Side chains at the interface of a nanobody and a GRAM domain protein

The starting design is a nanobody modelled against a GRAM domain-containing protein from teleost fish. All structures here are models, so every effect on binding should be read as a prediction.

Target: MALNRNHSQNGGVLINNGESVLRECKNVELSFTDFTSKTDLLKGTKKGSVYLTPYRMLFVSTNARDGLGSFMFPYYLMN

Starting nanobody: QVQLVESGGGLVQAGGSLRLSCAASGNLFSLASWGWYRQTPGSQRELVATIGRHRYGSAGNTNYVDSVKGRFTISGDNAKNTVYLQMSSLKPEDTAVYYCNLTEIIPLLRVKISYWGQGTQVTVSS

This is the structural model for those sequences.
């Protein structure tokens, strides 16, 4: 999992060259369930877009006031 | 892209009935649950009713806020990818914008993703 490493200065998603976006869902609200203490960045509801690639799920916030600009979870950690 | 479209709102006399509908388009990441919420100006959005993770219309996994129990019924139609809110015995305090919600819980990521409609106005006159 990575925080704040997958968004550009212009608000776009940052992925590897040649990595395709299989699915994009814009205008969603994302929140973390049962995430009991790691950081204030994960608290509350975030508005933005979710992206699926062959290797990971990403979220990019559309609200400049969110401390969480982006979130990334690679599929190999879902096991 | 997941999109939700509500319909069925309007003006109704106290004691009357309305049926709200919400149709979803697009693909979800996982199994989702439906909800209806309502909001009046100056207030936070209030949960009204929810129905289960598997989108069963009559599956028994319904939940209601106390103020609507016995008066409102949430149901679904999986073939139409649609959720309904049957509202009966309407009161002026039920006046609000009603929002449809789809919520996916992805347990391995510890993430909840919610999709919202644009809302439909319900006005109950005395």
């Amino acid at each position: 999992m990575a925080l704040n490493r997958n968004h550009s200065q212009n608000g776009g998603v940052l992925i590897n060259n040649g990595e395709s976006v299989l699915r994009e869902c814009k205008n969603v609200e994302l929140s973390f369930t049962d995430f009991t203490s790691k950081t204030d960045l994960l608290k509350g509801t975030k508005k933005g877009s979710v992206y699926l690639t062959p290797y990971r799920m990403l979220f990019v916030s559309t609200n400049a006031r969110d401390g969480l600009g982006s979130f990334m979870f690679p599929y190999y950690l879902m096991n | 892209q997941v999109q939700l479209v509500e319909s069925g709102g309007g003006l109704v006399q106290a004691g009357g009935s309305l049926r709200l509908s919400c149709a979803a388009s697009g693909n979800l990441f996982s199994l989702a649950s439906w909800g209806w919420y309502r909001q009046t100006p100056g207030s936070q959005r209030e949960l009204v009713a929810t129905i289960g993770r598997h989108r069963y219309g009559s599956a028994g996994n319904t939940n209601y806020v106390d103020s609507v129990k016995g008066r409102f019924t949430i149901s679904g139609d999986n073939a139409k990818n649609t959720v309904y809110l049957q509202m009966s015995s309407l009161k002026p305090e039920d006046t609000a914008v009603y929002y449809c919600n789809l919520t996916e819980i992805i347990p391995l990521l510890r993430v909840k993703i919610s999709y919202w409609g644009q809302g439909t106005q319900v006005t109950v006159s005395s």

Numbering is sequential along each chain, with no antibody scheme. The nanobody's CDR3 runs alongside a target strand and the loop after it, with binder R110, K112 and S114 pairing backbone to backbone with target T33, S31 and E29. The intervening side chains of L109, V111, I113 and Y115 rest on mostly hydrophobic target residues. In CDR1, N27 and L28 hydrogen-bond through their backbones to target R23, and F29 packs nearby. From the framework, Q1 meets target C25 and K26, and W116 meets target E29.

Every swap is in the binder. Each design is built from, and compared with, the best so far, called the working design.

The first design is V111A + K112H + I113Y. V111 sits against target L30, F32 and F71, K112 pairs with target S31, and I113 touches target V28. The modelled interface deteriorates, and no reliable pose emerges. Alanine may leave a hollow, or tyrosine may crowd the site, but the three swaps cannot be separated.

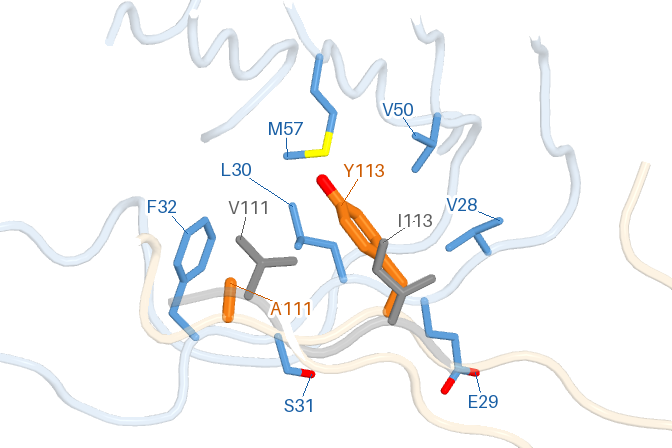
I113Y and V111A near target V28, L30 and F32, with old side chains gray, new ones orange and target residues blue. Dashes in these pictures mark polar contacts in a single prediction; the description keeps to bonds found in a majority of the models.

R110V changes a residue that hydrogen-bonds to target T33 through its backbone. Predicted affinity decreases, and the model cannot place the nanobody with confidence. Valine keeps the same backbone groups, so perhaps its branch close to the main chain fits this spot poorly.

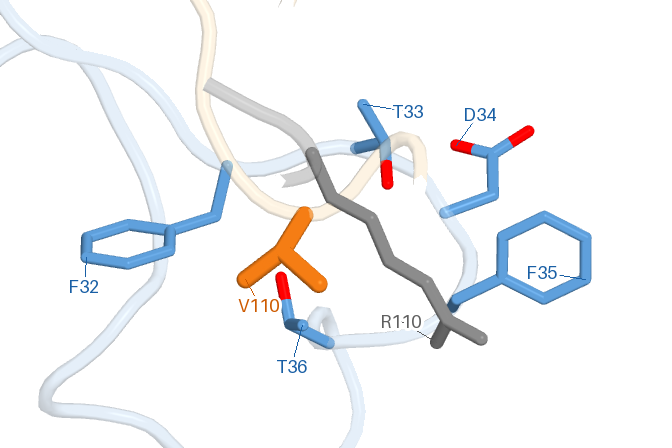
R110V beside target T33, D34 and F35.

F29E + V111Q alters the binder's contacts with target R23, C25, V50 and L52 through the phenylalanine, and with L30, F32 and F71 through the valine. The pair is predicted to be strongly deleterious, leaving no dependable pose. Both swaps bring polar groups to largely oily surfaces, where they would probably shed water without finding enough partners in return.

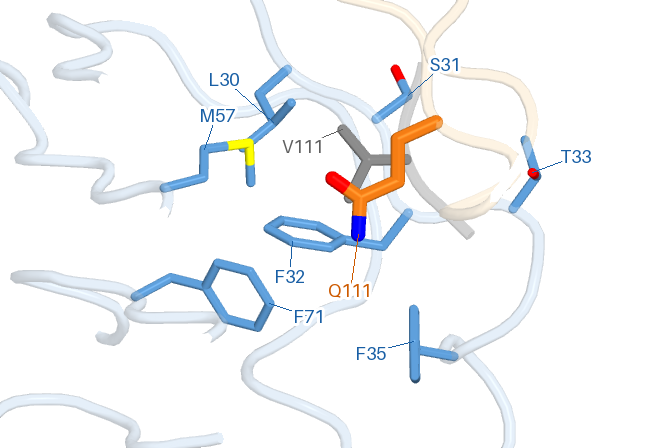
V111Q among target L30, F32, M57 and F71.

R110K returns to the arginine paired with target T33. Predicted affinity is essentially unchanged. Lysine, also long and positive, keeps the same hydrogen bonds, as one would expect of bonds made by the backbone.

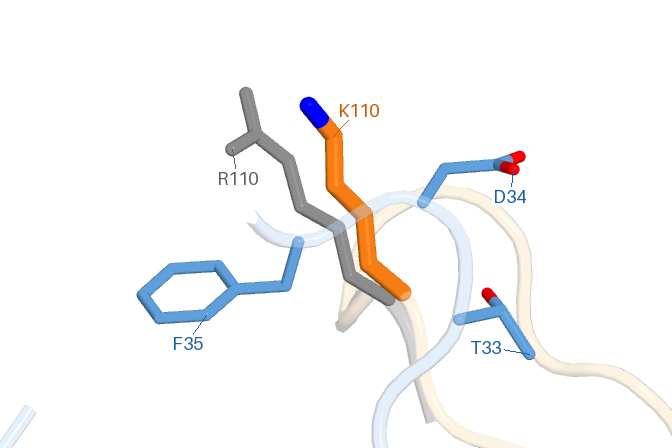
R110K beside target T33, D34 and F35.

T103S trims a CDR3 residue that has no steady contact with the target. The swap is predicted to be neutral. Serine makes no lasting contact either, so the missing methyl group apparently matters little.

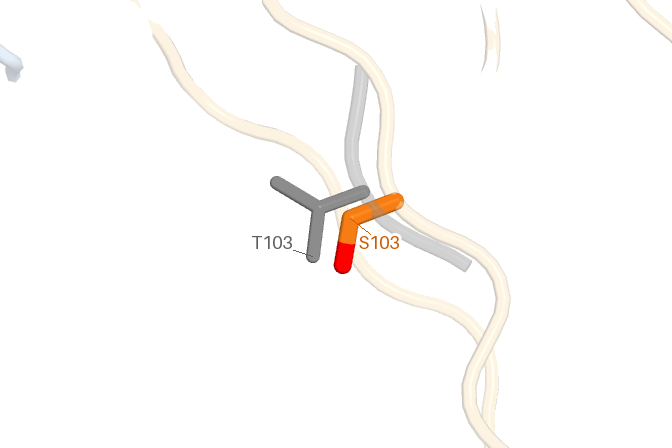
T103S, with no target residue close enough to draw.

In R110E + Y115W, the arginine is the partner of target T33 and the tyrosine lies on target C25 and V28. The modelled interface deteriorates and the pose becomes uncertain. Glutamate could be repelled by nearby target D34, or tryptophan could be too large for its place.

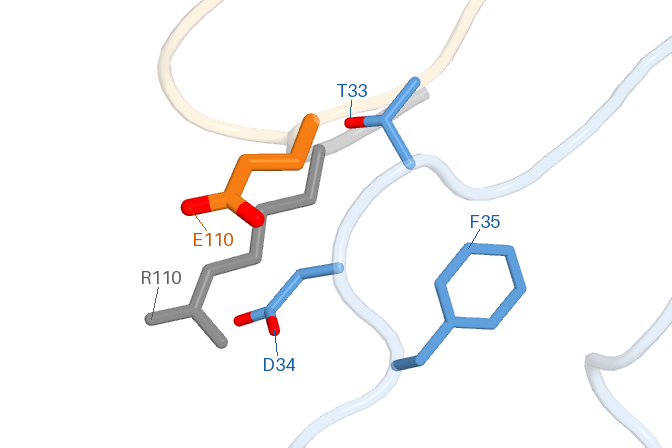
R110E beside target T33, D34 and F35.

L108I reshapes a side chain resting on target M78. The modelled interface holds about steady. Isoleucine keeps that contact and also reaches target N79, a reminder that an added contact need not bring a predicted gain.

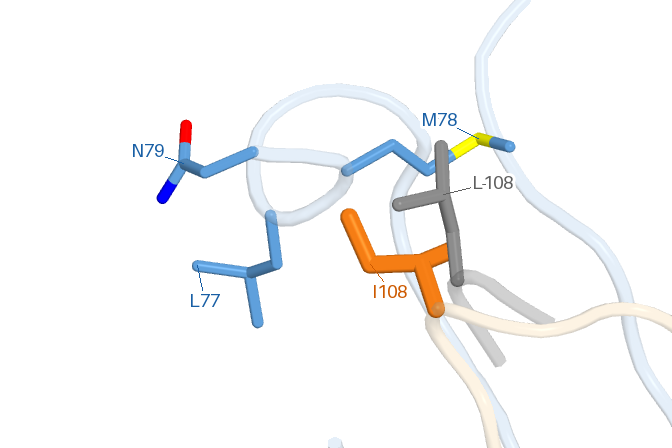
L108I near target L77, M78 and N79.

Next is S33E + I106L + R110G. Binder S33 has no steady target contact, I106 grazes target M57, and R110 pairs with target T33. Together they are predicted to be neutral. The new glutamate stays clear of the target, leucine still grazes M57, and glycine keeps the bonds to T33, on which binder K112 now packs. In this setting, the backbone at 110 seems to suffice, unless the other swaps mask a loss.

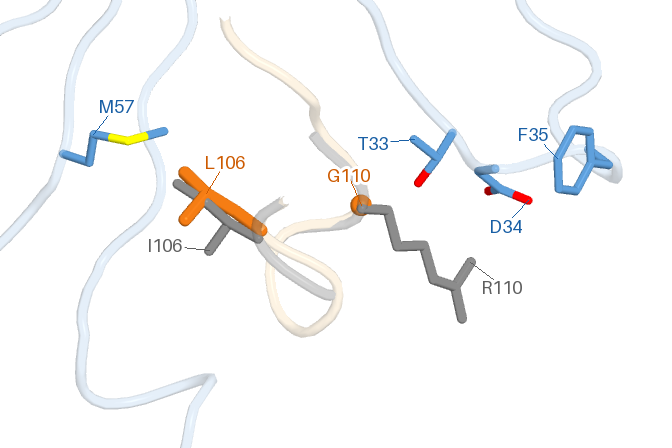
R110G and I106L with target T33, D34, F35 and M57.

N27T + S114P changes two residues that bond through their backbones, to target R23 and E29 respectively. Predicted affinity decreases, with no trustworthy pose. Proline is a plausible culprit because it lacks the amide hydrogen used in strand pairing, though the threonine may contribute.

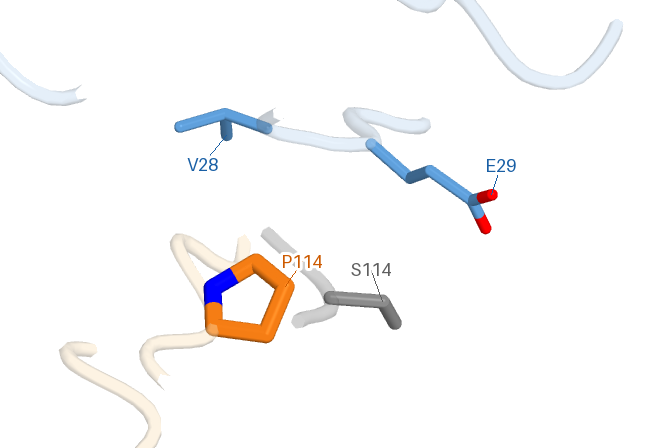
S114P beside target V28 and E29.

L108V shortens the leucine on target M78, and predicted affinity stays about level. Valine still reaches M78, while binder F29 loses touch with target V50. Position 108 appears to accept any of these branched aliphatic side chains.

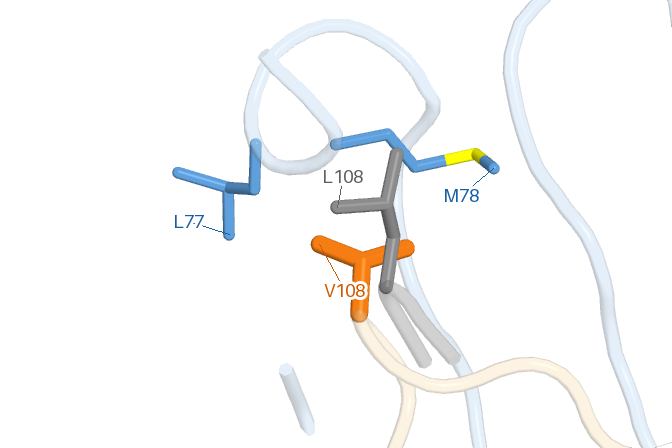
L108V near target L77 and M78.

S114A removes the hydroxyl from the residue paired with target E29. The modelled interface improves greatly, and this becomes the working design. The backbone bond survives. Farther along CDR3, L109 gains target Y75 and R110 gains target F73, while binder F29 leaves target V50. A small nonpolar side chain may let the loop settle better, but the local contacts do not explain so large an effect.

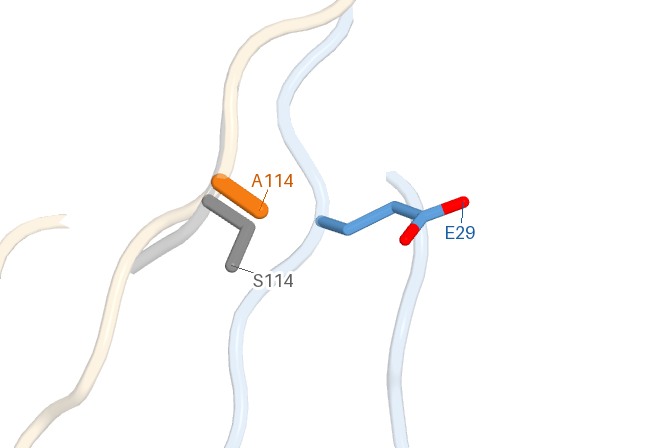
S114A beside target E29.

L108F + R110L is built on that alanine variant. Here L108 touches target M78, while R110, besides pairing with T33, packs on target D34, F35 and F73 and forms a salt bridge with D34. Predicted affinity decreases sharply, and no convincing pose remains. Leucine cannot make the salt bridge, and phenylalanine may be too bulky at 108; either could be responsible.

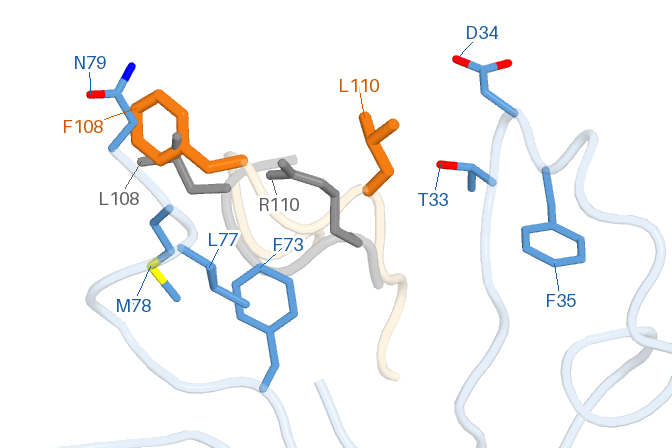
R110L and L108F near target D34, F35, F73 and M78.

In L28M + F29M + G52L, binder L28 bonds to target R23, F29 packs on target R23, C25 and L52, and G52 in CDR2 has no steady target contact. The combination is predicted to be beneficial and is carried forward. M28 and the binder's new L52 make no steady contact, and M29 only brushes R23. However, binder E104 gains a salt bridge to R23, and K112 packs on target T33. The CDR1 changes may give R23 room to meet the glutamate, although no single swap can be credited.

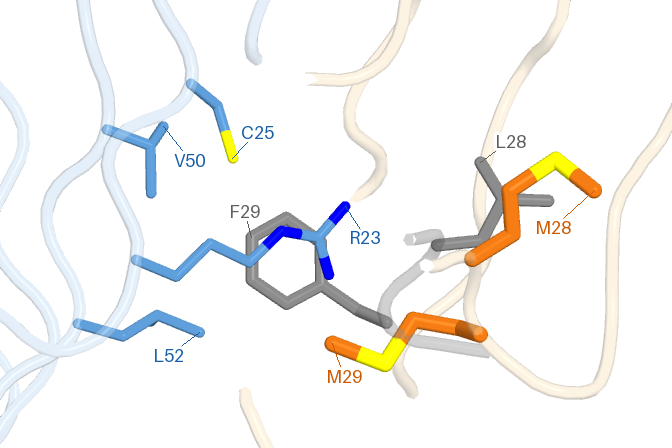
F29M and L28M near target R23, C25, V50 and L52.

M29F + I106L puts phenylalanine back where methionine brushes target R23, and changes an isoleucine now without steady target contact. Predicted affinity increases, giving a new working design. F29 packs on target R23 and L52, the E104 salt bridge remains, and L106 stays off the target. The restored ring is the more visible explanation, but an indirect effect of leucine cannot be excluded.

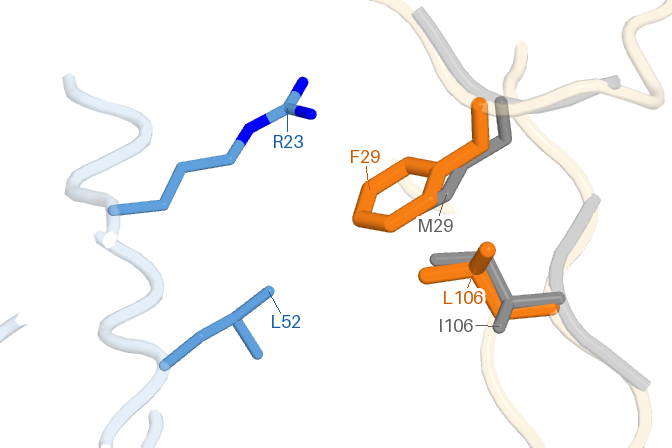
M29F and I106L, with target R23 and L52.

R110G now comes alone, replacing an arginine that bonds to target T33, packs on D34, F35 and F73, and forms a salt bridge with D34. It is predicted to be strongly deleterious. The backbone bonds persist and binder L106 gains target M57, but the arginine's side-chain contacts vanish. Binder F29 and E104 also lose target R23, and L109 loses target Y75. Glycine was tolerated in an earlier combination, when the arginine showed only backbone bonds, so its cost probably depends on what the side chain is doing in each design.

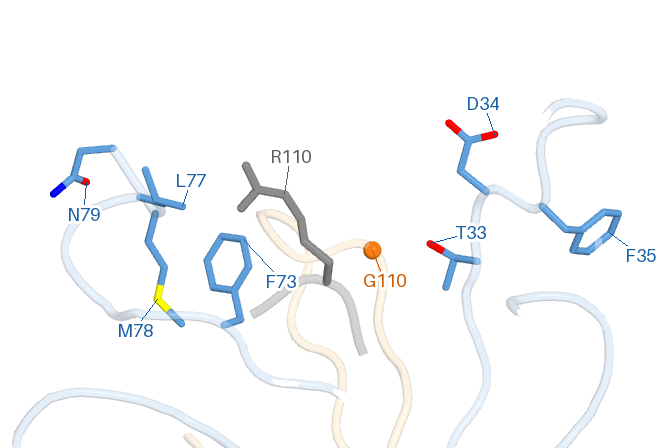
R110G near target T33, D34, F35 and F73.

L109I + V111Y + A114V changes three CDR3 positions. L109 lies against target M57, F73, Y75 and M78, V111 against target L30, F32 and M57, and A114 pairs with target E29. The modelled interface deteriorates severely, and the pose is no longer well defined. Tyrosine may overfill the space that valine occupies, though the altered branching at 109 and 114 could also interfere.

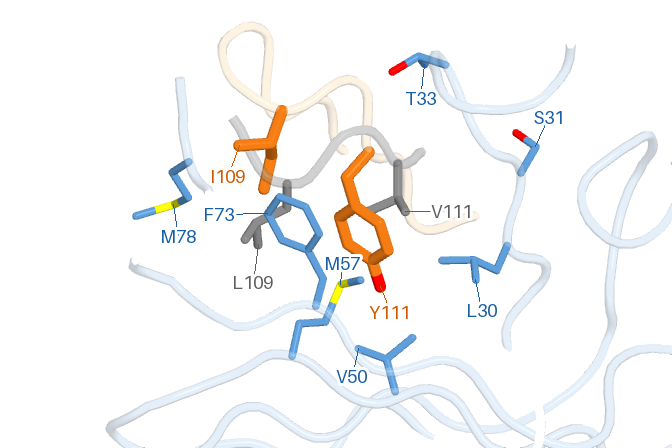
L109I and V111Y, overlaid on the working design's pose, near target L30, M57, F73 and M78.

N27G + M28L + I113V involves a backbone bond from N27 to target R23, a glancing contact from M28 to the same residue, and the packing of I113 on target V28 and V50. Predicted affinity decreases. V113 keeps both partners and L28 packs on R23, but G27 only skims it. Binder F29 loses R23, and R110 loses its salt bridge to target D34. A more flexible CDR1 or a smaller side chain at 113 might loosen the fit.

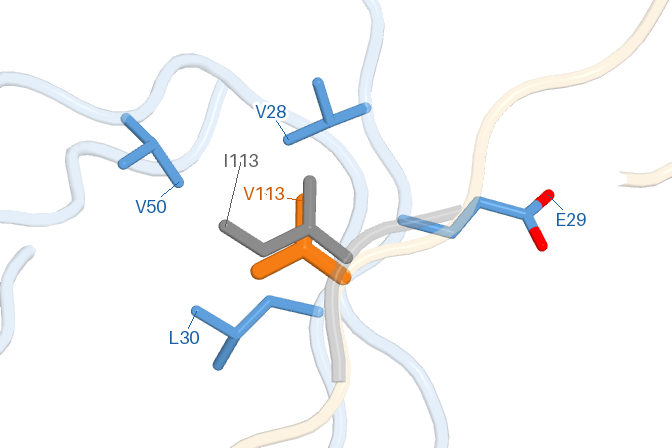
I113V near target V28, L30 and V50.

Y115F takes the hydroxyl off the ring lying on target C25 and V28. The swap is predicted to be strongly deleterious. Phenylalanine keeps both contacts, while binder R110 loses target F35. The hydroxyl shows no steady hydrogen bond to the target, so the contacts leave the size of this loss unexplained.

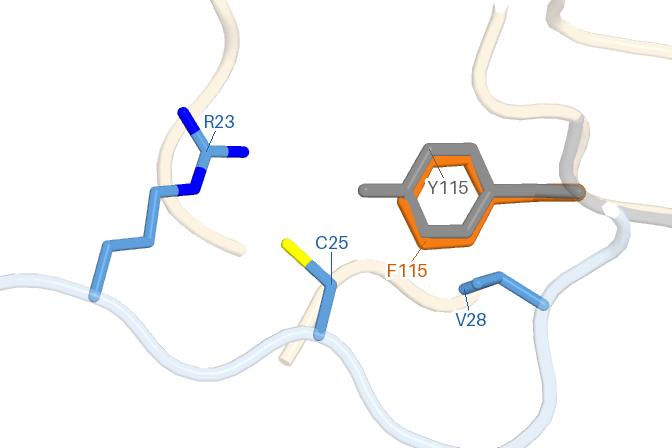
Y115F near target R23, C25 and V28.

The best design overall is the one reached with M29F + I106L. Relative to the start it carries L28M + G52L + I106L + S114A, with F29 restored. Its interface is confidently modelled, and its predicted affinity is far higher.

Final nanobody: QVQLVESGGGLVQAGGSLRLSCAASGNMFSLASWGWYRQTPGSQRELVATILRHRYGSAGNTNYVDSVKGRFTISGDNAKNTVYLQMSSLKPEDTAVYYCNLTEILPLLRVKIAYWGQGTQVTVSS

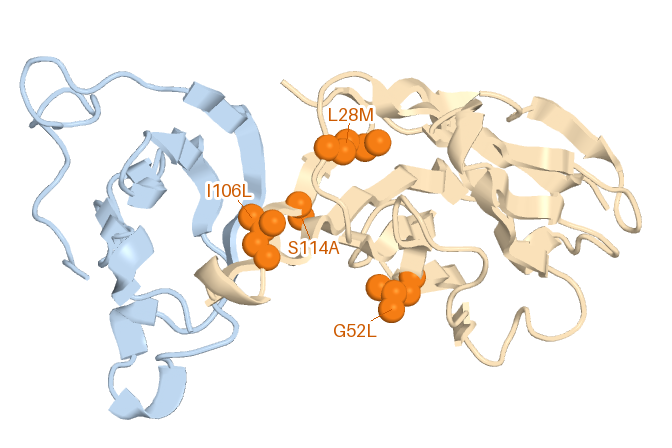
The final complex, with the target pale blue, the binder pale orange and side chains that differ from the start as orange spheres.

For this target, the predictions favor a CDR3 that pairs through binder positions 110, 112 and 114 with target T33, S31 and E29, and sets well-fitting hydrophobic side chains between them. These are leucine at 109 against target M57, F73, Y75 and M78, valine at 111 against L30, F32 and M57, and isoleucine at 113 against V28 and V50, although swaps at these three sites were only tested in combinations. The clearest single-swap evidence favors alanine over serine at 114, tyrosine over phenylalanine at 115, and arginine over glycine at 110 once it engages target D34 and F35. Around target R23, the favored arrangement has the backbone of binder N27, the ring of F29 and the negative charge of E104. Position 108 tolerates leucine, isoleucine or valine, and 103 tolerates serine.

The predictions argue against valine at 110 and, less directly because other swaps came along, against glutamate or leucine there, proline in the paired strand, glutamate at 29, glycine at 27, and a much smaller, larger or polar residue at 111.